# Nanobody design against LptE

The target is the LPS-assembly lipoprotein LptE from Gammaproteobacteria.

Target sequence: MLLNKKSLFIPLVLLICSCNTGYQPIQSKSIFIANDVDVRFAELVHKRFFHEIKTEQRIDILDLKYYEKPFFSGIGARPTNLEIYYDLSYRLGNENKIQNINVKDNVYINEFNPIAQNNAVSQISYELMNQLIDELIMKVRN

Starting nanobody, numbered sequentially rather than by an antibody scheme: QVQLVESGGGLVQAEGSLRLSCLVSGDLFDEGVLGWYRQAPGKQREFVARIGYLGFTEYADSVRGRFTISKDNSKKTLYLQMGSLQPEDTAVYYCRLTSETSYWGQGTQVTVSS

Folding the sequences together gives this model.
């Protein structure tokens, strides 16, 4: 049936197929991030590694451990500060060795304003996550 | 030295509710960050919720507004109240205590039928 050789529509179909084959996901092939890693950190890694690292080295982000330690100024005292910790577990290239970066900071405890307390923890968490990425970038460049 | 035992899982219909418990034995309940994770068949384990020393809570976006994490320090028990359950919430749910080391429970099955 020569109507299928109305070439205008066939080239249009090929154009659509070419558009589909040209699409690339935003995520870099050089970075893997485990599903249970804090999404805030995963987003920061993607944002900063897109703009700051041009390496062919594979980077596996395996775990981001979050924990807290209260600080007491004396025996029987209420805690005055909360130490906030992040421990990043990662692997570079095809190495079998898992490596770690620890970061920490403090927030004052504010028993009278829970909303301000939560905001302070969130802000410190964001700063520590950026510090982790700074240190990871240095490991990758060296 | 630290043991975590989950309970309260089971079969529930869609839009139903379920409460999970995690009993923590040992010294670290008051000092650790407590959380819930889940793993559906054939999928990677994912974060659900956590609660910090001062009661600060965080939730995965997929459960925010439907699930509530809480703890009872006197009973050394962590809870997950799950509401508006959907078949996609079907998974083994794990309790985690995180300090310098992570401790995991054995898991409890939650199955949500349509």
């Amino acid at each position: 049936m020569l109507l299928n050789k109305k070439s205008l529509f066939i080239p249009l179909v090929l154009l659509i197929c070419s558009c589909n084959t040209g699409y690339q996901p935003i995520q870099s092939k050089s970075i893997f991030i485990a599903n249970d890693v804090d999404v805030r950190f995963a987003e920061l890694v993607h944002k900063r590694f897109f703009h700051e690292i041009k390496t062919e080295q594979r980077i596996d982000i395996l775990d981001l451990k979050y924990y807290e330690k209260p600080f007491f100024s004396g025996i029987g005292a209420r805690p005055t500060n909360l130490e906030i910790y992040y421990d990043l577990s990662y692997r570079l290239g095809n190495e079998n060795k898992i490596q770690n970066i620890n970061v920490k900071d403090n927030v004052y405890i504010n028993e009278f304003n829970p909303i301000a307390q939560n905001n302070a923890v969130s802000q410190i968490s964001y700063e520590l996550m950026n510090q982790l990425i700074d240190e990871l970038i240095m490991k990758v460049r060296n | 030295q630290v043991q975590l035992v989950e309970s309260g899982g089971g079969l529930v219909q869609a839009e139903g509710s379920l409460r999970l418990s995690c009993l923590v034995s040992g010294d670290l309940f008051d000092e650790g960050v407590l959380g819930w994770y889940r793993q559906a068949p054939g999928k990677q384990r994912e974060f659900v919720a956590r609660i910090g020393y001062l009661g600060f809570t965080e939730y995965a976006d997929s459960v925010r507004g439907r699930f509530t994490i809480s703890k009872d320090n006197s009973k050394k028990t962590l809870y997950l109240q799950m509401g508006s359950l959907q078949p996609e919430d079907t998974a083994v749910y794990y309790c985690r205590l995180t300090s310098e080391t992570s401790y995991w429970g054995q898991g409890t099955q939650v199955t949500v039928s349509s």

All structures here are computer models, and every effect on binding is predicted from them, not measured.

## 1. Tyr53Phe

Predicted binding deteriorates sharply after Tyr53Phe. In the starting design, our baseline, Tyr53 of CDR2 rests against target Pro70 and Leu82 and hydrogen-bonds through its backbone to target Glu68. The mutant cannot be placed reliably on the target. Only a hydroxyl is removed, and the known contacts do not explain why that matters so much.

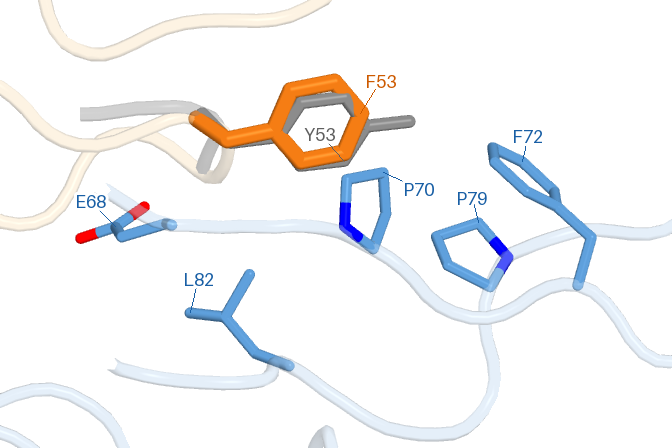
Tyr53Phe, old side chain gray and new orange, with target residues including Glu68, Pro70 and Leu82 in blue. Each close-up shows one of several predicted models, with close polar atoms joined by dashes; a bond that most other predictions lack is treated as absent in the text.

## 2. Asp30Ser

The binder is changed by Asp30Ser, with no net effect on predicted binding. Neither side chain at this CDR1 position keeps in contact with the target, so the charge appears dispensable.

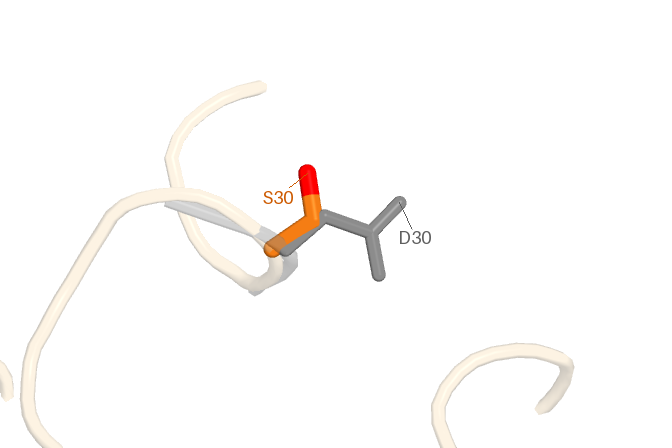
Asp30Ser, with no target residue close enough to draw.

## 3. Tyr53Asp

This mutant carries Tyr53Asp. The predicted verdict is a large loss, and no dependable binding mode emerges. A short carboxylate is probably a poor substitute for a ring against target Pro70 and Leu82, although phenylalanine shows that a ring alone is not enough.

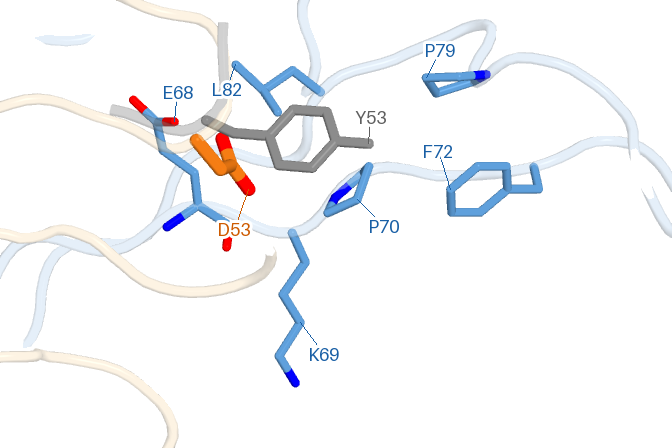
Tyr53Asp overlaid on the baseline pose, near target Glu68, Pro70 and Leu82.

## 4. Tyr53Ser+Phe56Tyr

Modelled binding falls steeply after Tyr53Ser+Phe56Tyr, and the complex again becomes uncertain. Serine removes the ring at 53, while tyrosine adds a hydroxyl where CDR2's Phe56 meets Asn118 and Val121 on a target helix. The earlier results make position 53 the suspect, but the two effects cannot be separated.

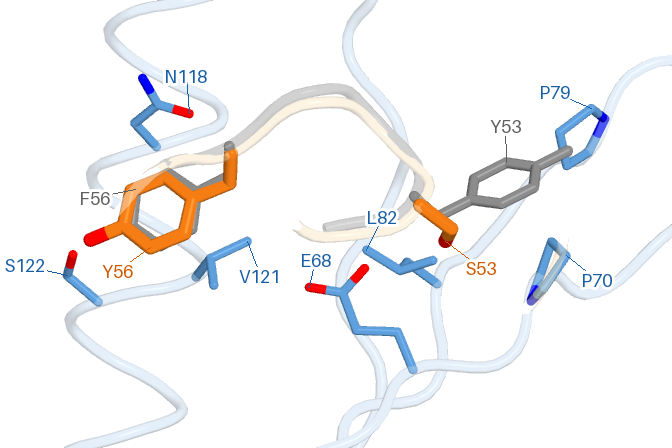
Tyr53Ser+Phe56Tyr overlaid on the baseline pose, near target Pro70, Leu82, Asn118 and Val121.

## 5. Phe56Leu+Thr101Asp

Changing the binder by Phe56Leu+Thr101Asp enhances predicted binding, and this mutant becomes the baseline. Leu56 keeps the contacts with target Asn118 and Val121, so they need no aromatic ring. In CDR3, Asp101 only grazes target Lys65, as threonine did. Binder Glu58 also stops sitting close to the like-charged target Asp38. Either mutation, or both, could be responsible.

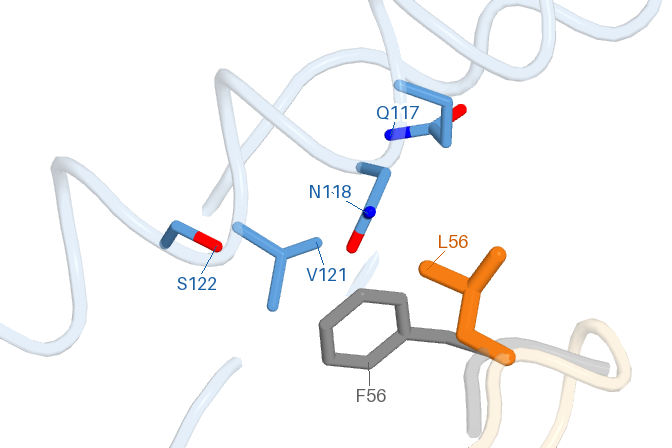
Phe56Leu beside target Gln117, Asn118, Val121 and Ser122.

## 6. Gly52His+Leu54Phe

For Gly52His+Leu54Phe, the predicted verdict is a large loss. In the baseline's CDR2, Gly52 just brushes target Glu68, and Leu54 nestles against target Leu82, Ile109 and Gln117. The mutant has no trustworthy pose. Both replacements add bulk, which suggests crowding.

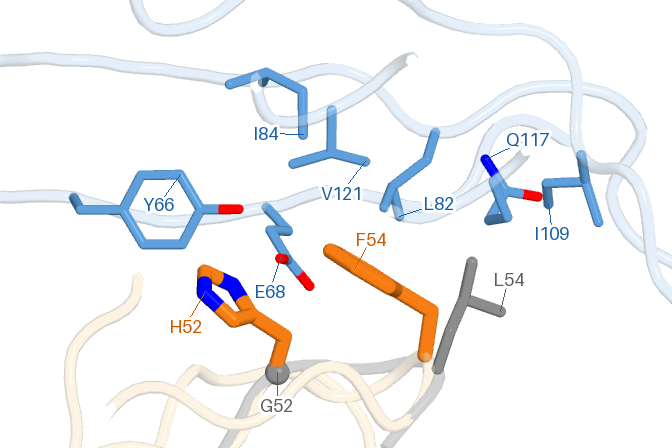
Gly52His+Leu54Phe overlaid on the baseline pose, near target Glu68, Leu82, Ile109 and Gln117.

## 7. Leu54Phe

Predicted binding deteriorates after Leu54Phe alone. The ring still reaches target Leu82 and Ile109 but loses Gln117, so branched leucine seems to fit this largely hydrophobic patch better. The drop is smaller than in mutant 6, implying that His52 adds harm there.

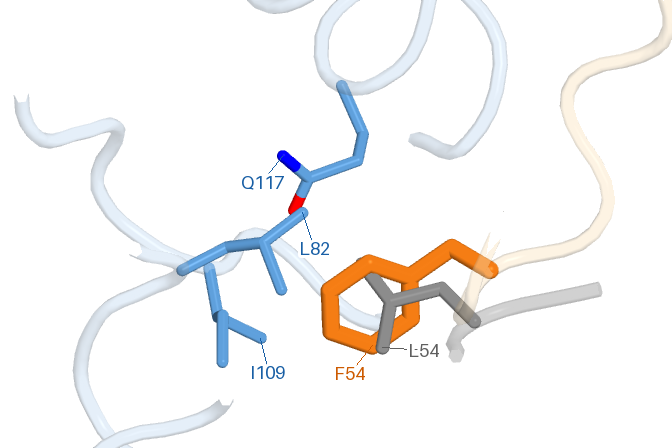
Leu54Phe beside target Leu82, Ile109 and Gln117.

## 8. Asp101Asn

The binder is changed by Asp101Asn, and expected binding holds level. The amide, like the acid, has only glancing contact with target Lys65. Charge attraction at this position is therefore an unlikely explanation for the gain in mutant 5.

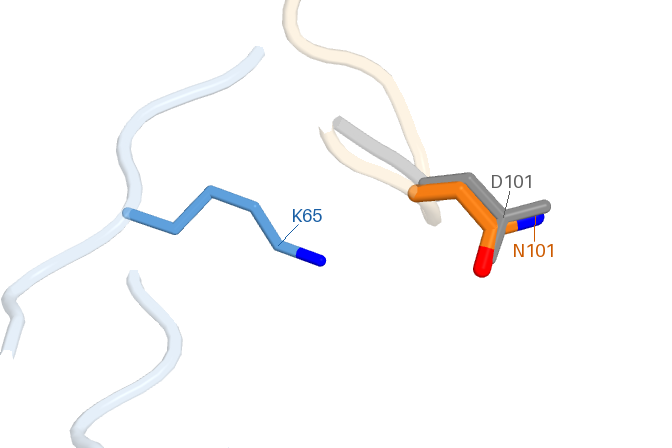
Asp101Asn near target Lys65.

## 9. Thr98Asn

Thr98Asn is a predicted gain and joins the baseline. This CDR3 residue still lies against target Lys65, and asparagine adds a hydrogen bond to the backbone of target Tyr66. Next door, binder Ser99 gains a backbone hydrogen bond to target Lys65. Firmer anchoring to this strand plausibly outweighs two side effects: binder Glu100 leaves target Tyr67, and binder Glu58 is again close to target Asp38.

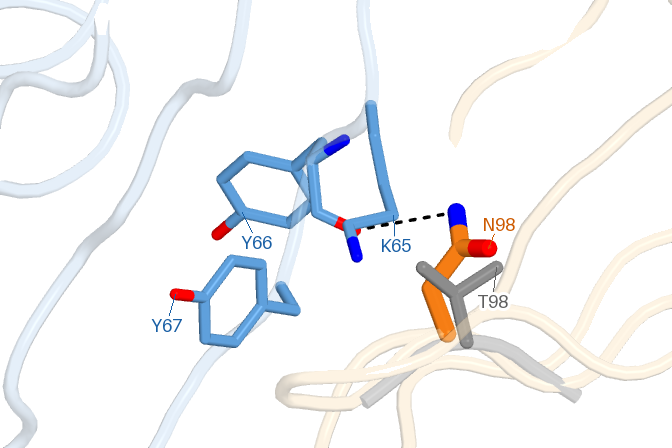
Thr98Asn beside target Lys65, Tyr66 and Tyr67.

## 10. Glu58Asp+Ser99Thr

Predicted binding remains comparable after Glu58Asp+Ser99Thr, so the baseline stands. In CDR2, the shorter Asp58 loses the salt bridge to target Arg40 while staying near target Asp38. Thr99 keeps the backbone hydrogen bond to target Lys65, and binder Glu100 regains target Tyr67. Either the salt bridge is worth little or something compensates for it.

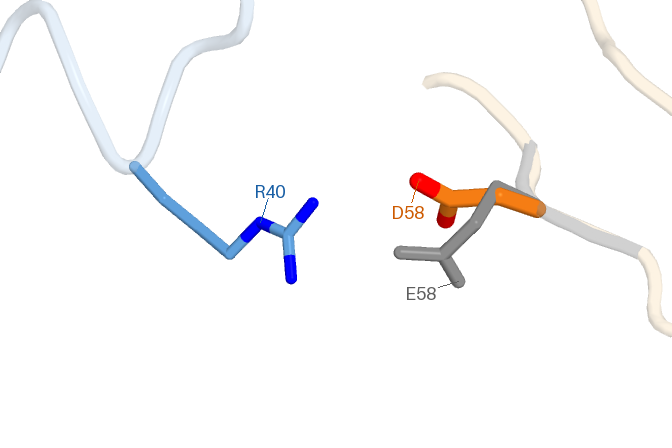
Glu58Asp near target Arg40, with the baseline binder overlaid on the mutant's pose.

## 11. Leu56Gln+Glu100Trp

Changing the binder by Leu56Gln+Glu100Trp impairs predicted binding. Gln56 abandons target Asn118 and Val121 for a hydrogen bond to target Glu68. Trp100 in CDR3 keeps its backbone bond to target Lys65 and leans on target Tyr67, but forfeits the salt bridge to target Lys69. The new contacts apparently do not repay the lost ones, though neither mutation can be singled out.

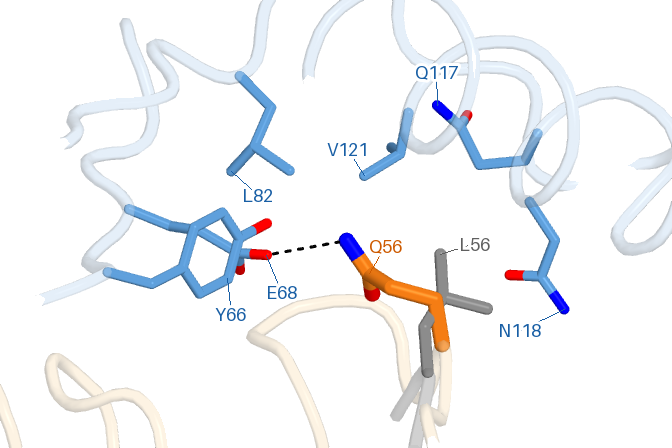
Leu56Gln among target residues including Glu68, Asn118 and Val121.

## 12. Arg96Asp

This mutant carries Arg96Asp. The predicted verdict is a large loss. Arg96 in CDR3 forms a salt bridge with target Asp63, whereas aspartate, probably repelled, finds no lasting partner. The disruption spreads: binder Asn98 loses its bond to target Tyr66, and framework Tyr37 and Arg45 lose their packing and backbone hydrogen bond, respectively, with target Asp36. The salt bridge may help position the whole binder.

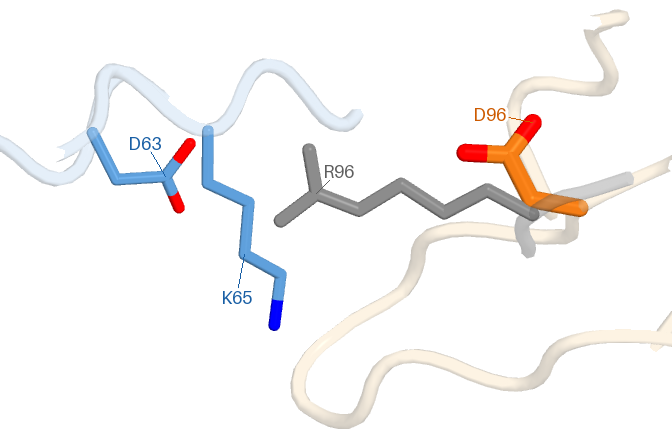
Arg96Asp near target Asp63 and Lys65.

## 13. Ser99Thr

Modelled binding remains comparable after Ser99Thr alone. The hydrogen bond to target Lys65 comes from the binder's backbone and survives the added methyl, while binder Glu100 again meets target Tyr67. This suggests that Thr99 is not masking a cost in mutant 10, and that the salt bridge to target Arg40 contributes little.

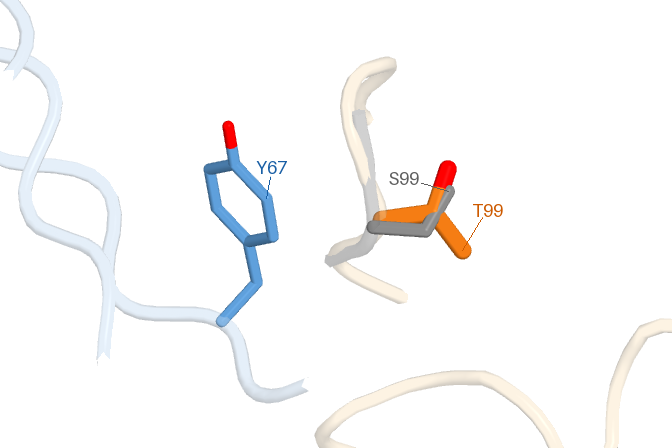
Ser99Thr near target Tyr67.

## 14. Ser102Gln

The binder is changed by Ser102Gln, and predicted binding weakens. The longer CDR3 side chain turns a marginal contact with target Lys65 into real packing, and binder Glu100 picks up target Tyr67. However, framework Arg45 loses its backbone hydrogen bond with target Asp36. The added bulk may nudge the binder out of its preferred position.

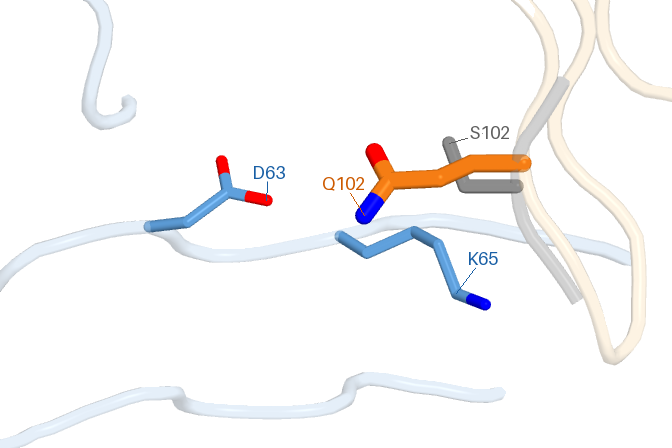
Ser102Gln near target Asp63 and Lys65.

## 15. Gly52Asn

For Gly52Asn, the predicted verdict is a large loss. Asparagine presses against target Glu68 and hydrogen-bonds to it, where glycine hardly reaches, but the backbone bond between binder Arg45 and target Asp36 disappears. Together with mutant 6, this suggests that CDR2 needs glycine's small size or backbone freedom more than an extra contact.

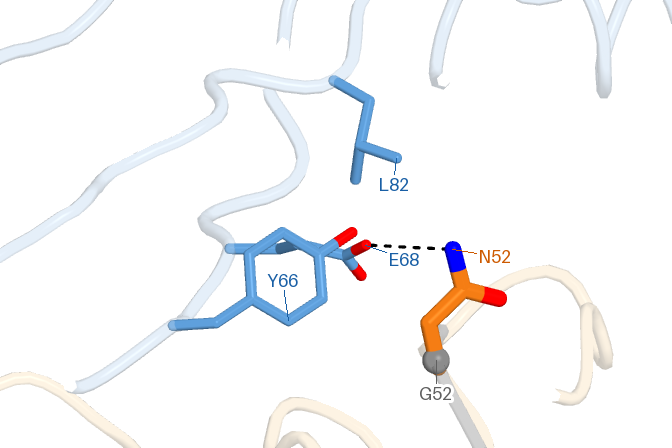
Gly52Asn beside target Tyr66, Glu68 and Leu82.

## 16. Arg50Lys

Expected binding remains comparable after Arg50Lys. Both CDR2 side chains lie against target Tyr66 and near the like-charged target Arg40, so either long, basic residue seems to serve. Binder Glu100 touches target Tyr67 once more, a contact that has appeared in neutral and weaker mutants alike and probably counts for little.

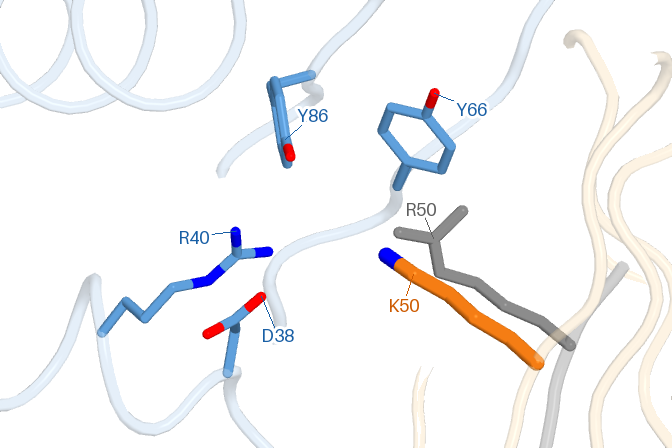
Arg50Lys among target Asp38, Arg40, Tyr66 and Tyr86.

## 17. Asn98Ser

Changing the binder by Asn98Ser impairs predicted binding. Serine stays against target Lys65 but loses the hydrogen bond to the backbone of target Tyr66. Threonine also lacks that bond, which supports the inference that asparagine's longer reach and amide group account for its advantage.

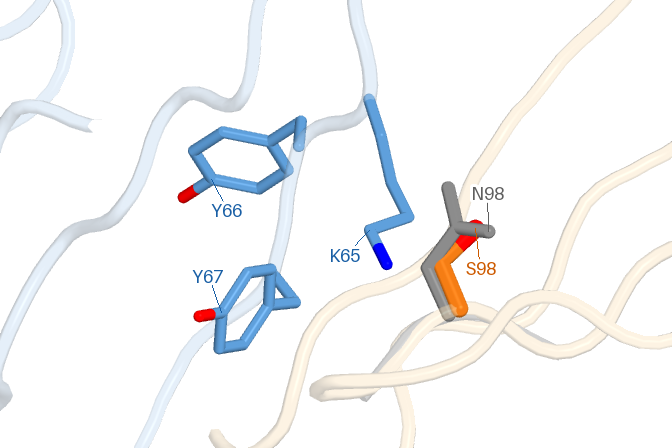
Asn98Ser beside target Lys65, Tyr66 and Tyr67.

## 18. Gly32Ala

Gly32Ala is a predicted gain and joins the baseline. Neither residue at this CDR1 position makes a steady contact with the target, but neighbouring binder Glu31 now rests against target Pro70. The effect looks indirect, with alanine perhaps restricting the loop to a helpful shape.

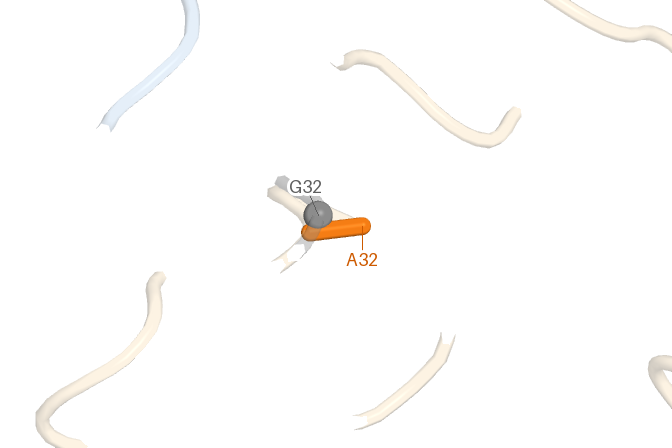
Gly32Ala, with no target residue close enough to draw.

## The resulting design

The best design is mutant 18, which carries Gly32Ala+Phe56Leu+Thr98Asn+Thr101Asp. It is predicted to bind far better than the starting nanobody, and its interface is modelled with confidence.

Final sequence: QVQLVESGGGLVQAEGSLRLSCLVSGDLFDEAVLGWYRQAPGKQREFVARIGYLGLTEYADSVRGRFTISKDNSKKTLYLQMGSLQPEDTAVYYCRLNSEDSYWGQGTQVTVSS

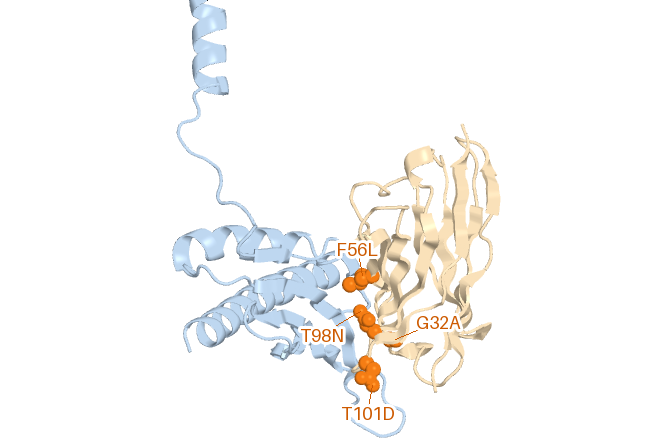
The final complex, with the target pale blue, the binder pale orange and the side chains that differ from the start as orange spheres.

## What LptE wants from a binder

The predictions favor close engagement of the target strand from Asp63 to Pro70. On the binder, that means Arg96 paired with target Asp63, an asparagine at 98 reaching the backbone of target Tyr66, and backbone hydrogen bonds from 99 and 100 to target Lys65. An acid at 100 complements target Lys69, though its value is not tested separately.

In CDR2, they favor glycine at 52, tyrosine at 53 against target Pro70 and Leu82, and leucine at 54 against target Leu82, Ile109 and Gln117. Leucine at 56 suits the target helix around Val121, although it is only compared alongside other mutations. In CDR1, alanine is preferred to glycine at 32.

Binder Val33 covers target Tyr66 to Glu68, and framework Tyr37, Gln44 and Arg45 hold the target loop at Asn35 and Asp36. These binder positions are never varied, but weaker mutants repeatedly lose contact with that loop. The conservative swaps tried at binder positions 30, 50, 58, 99 and 101 change little.

The predictions argue against replacing binder Tyr53, reversing the charge at 96, or adding bulk at 52, 54 or 102, even when the larger side chain makes a new contact.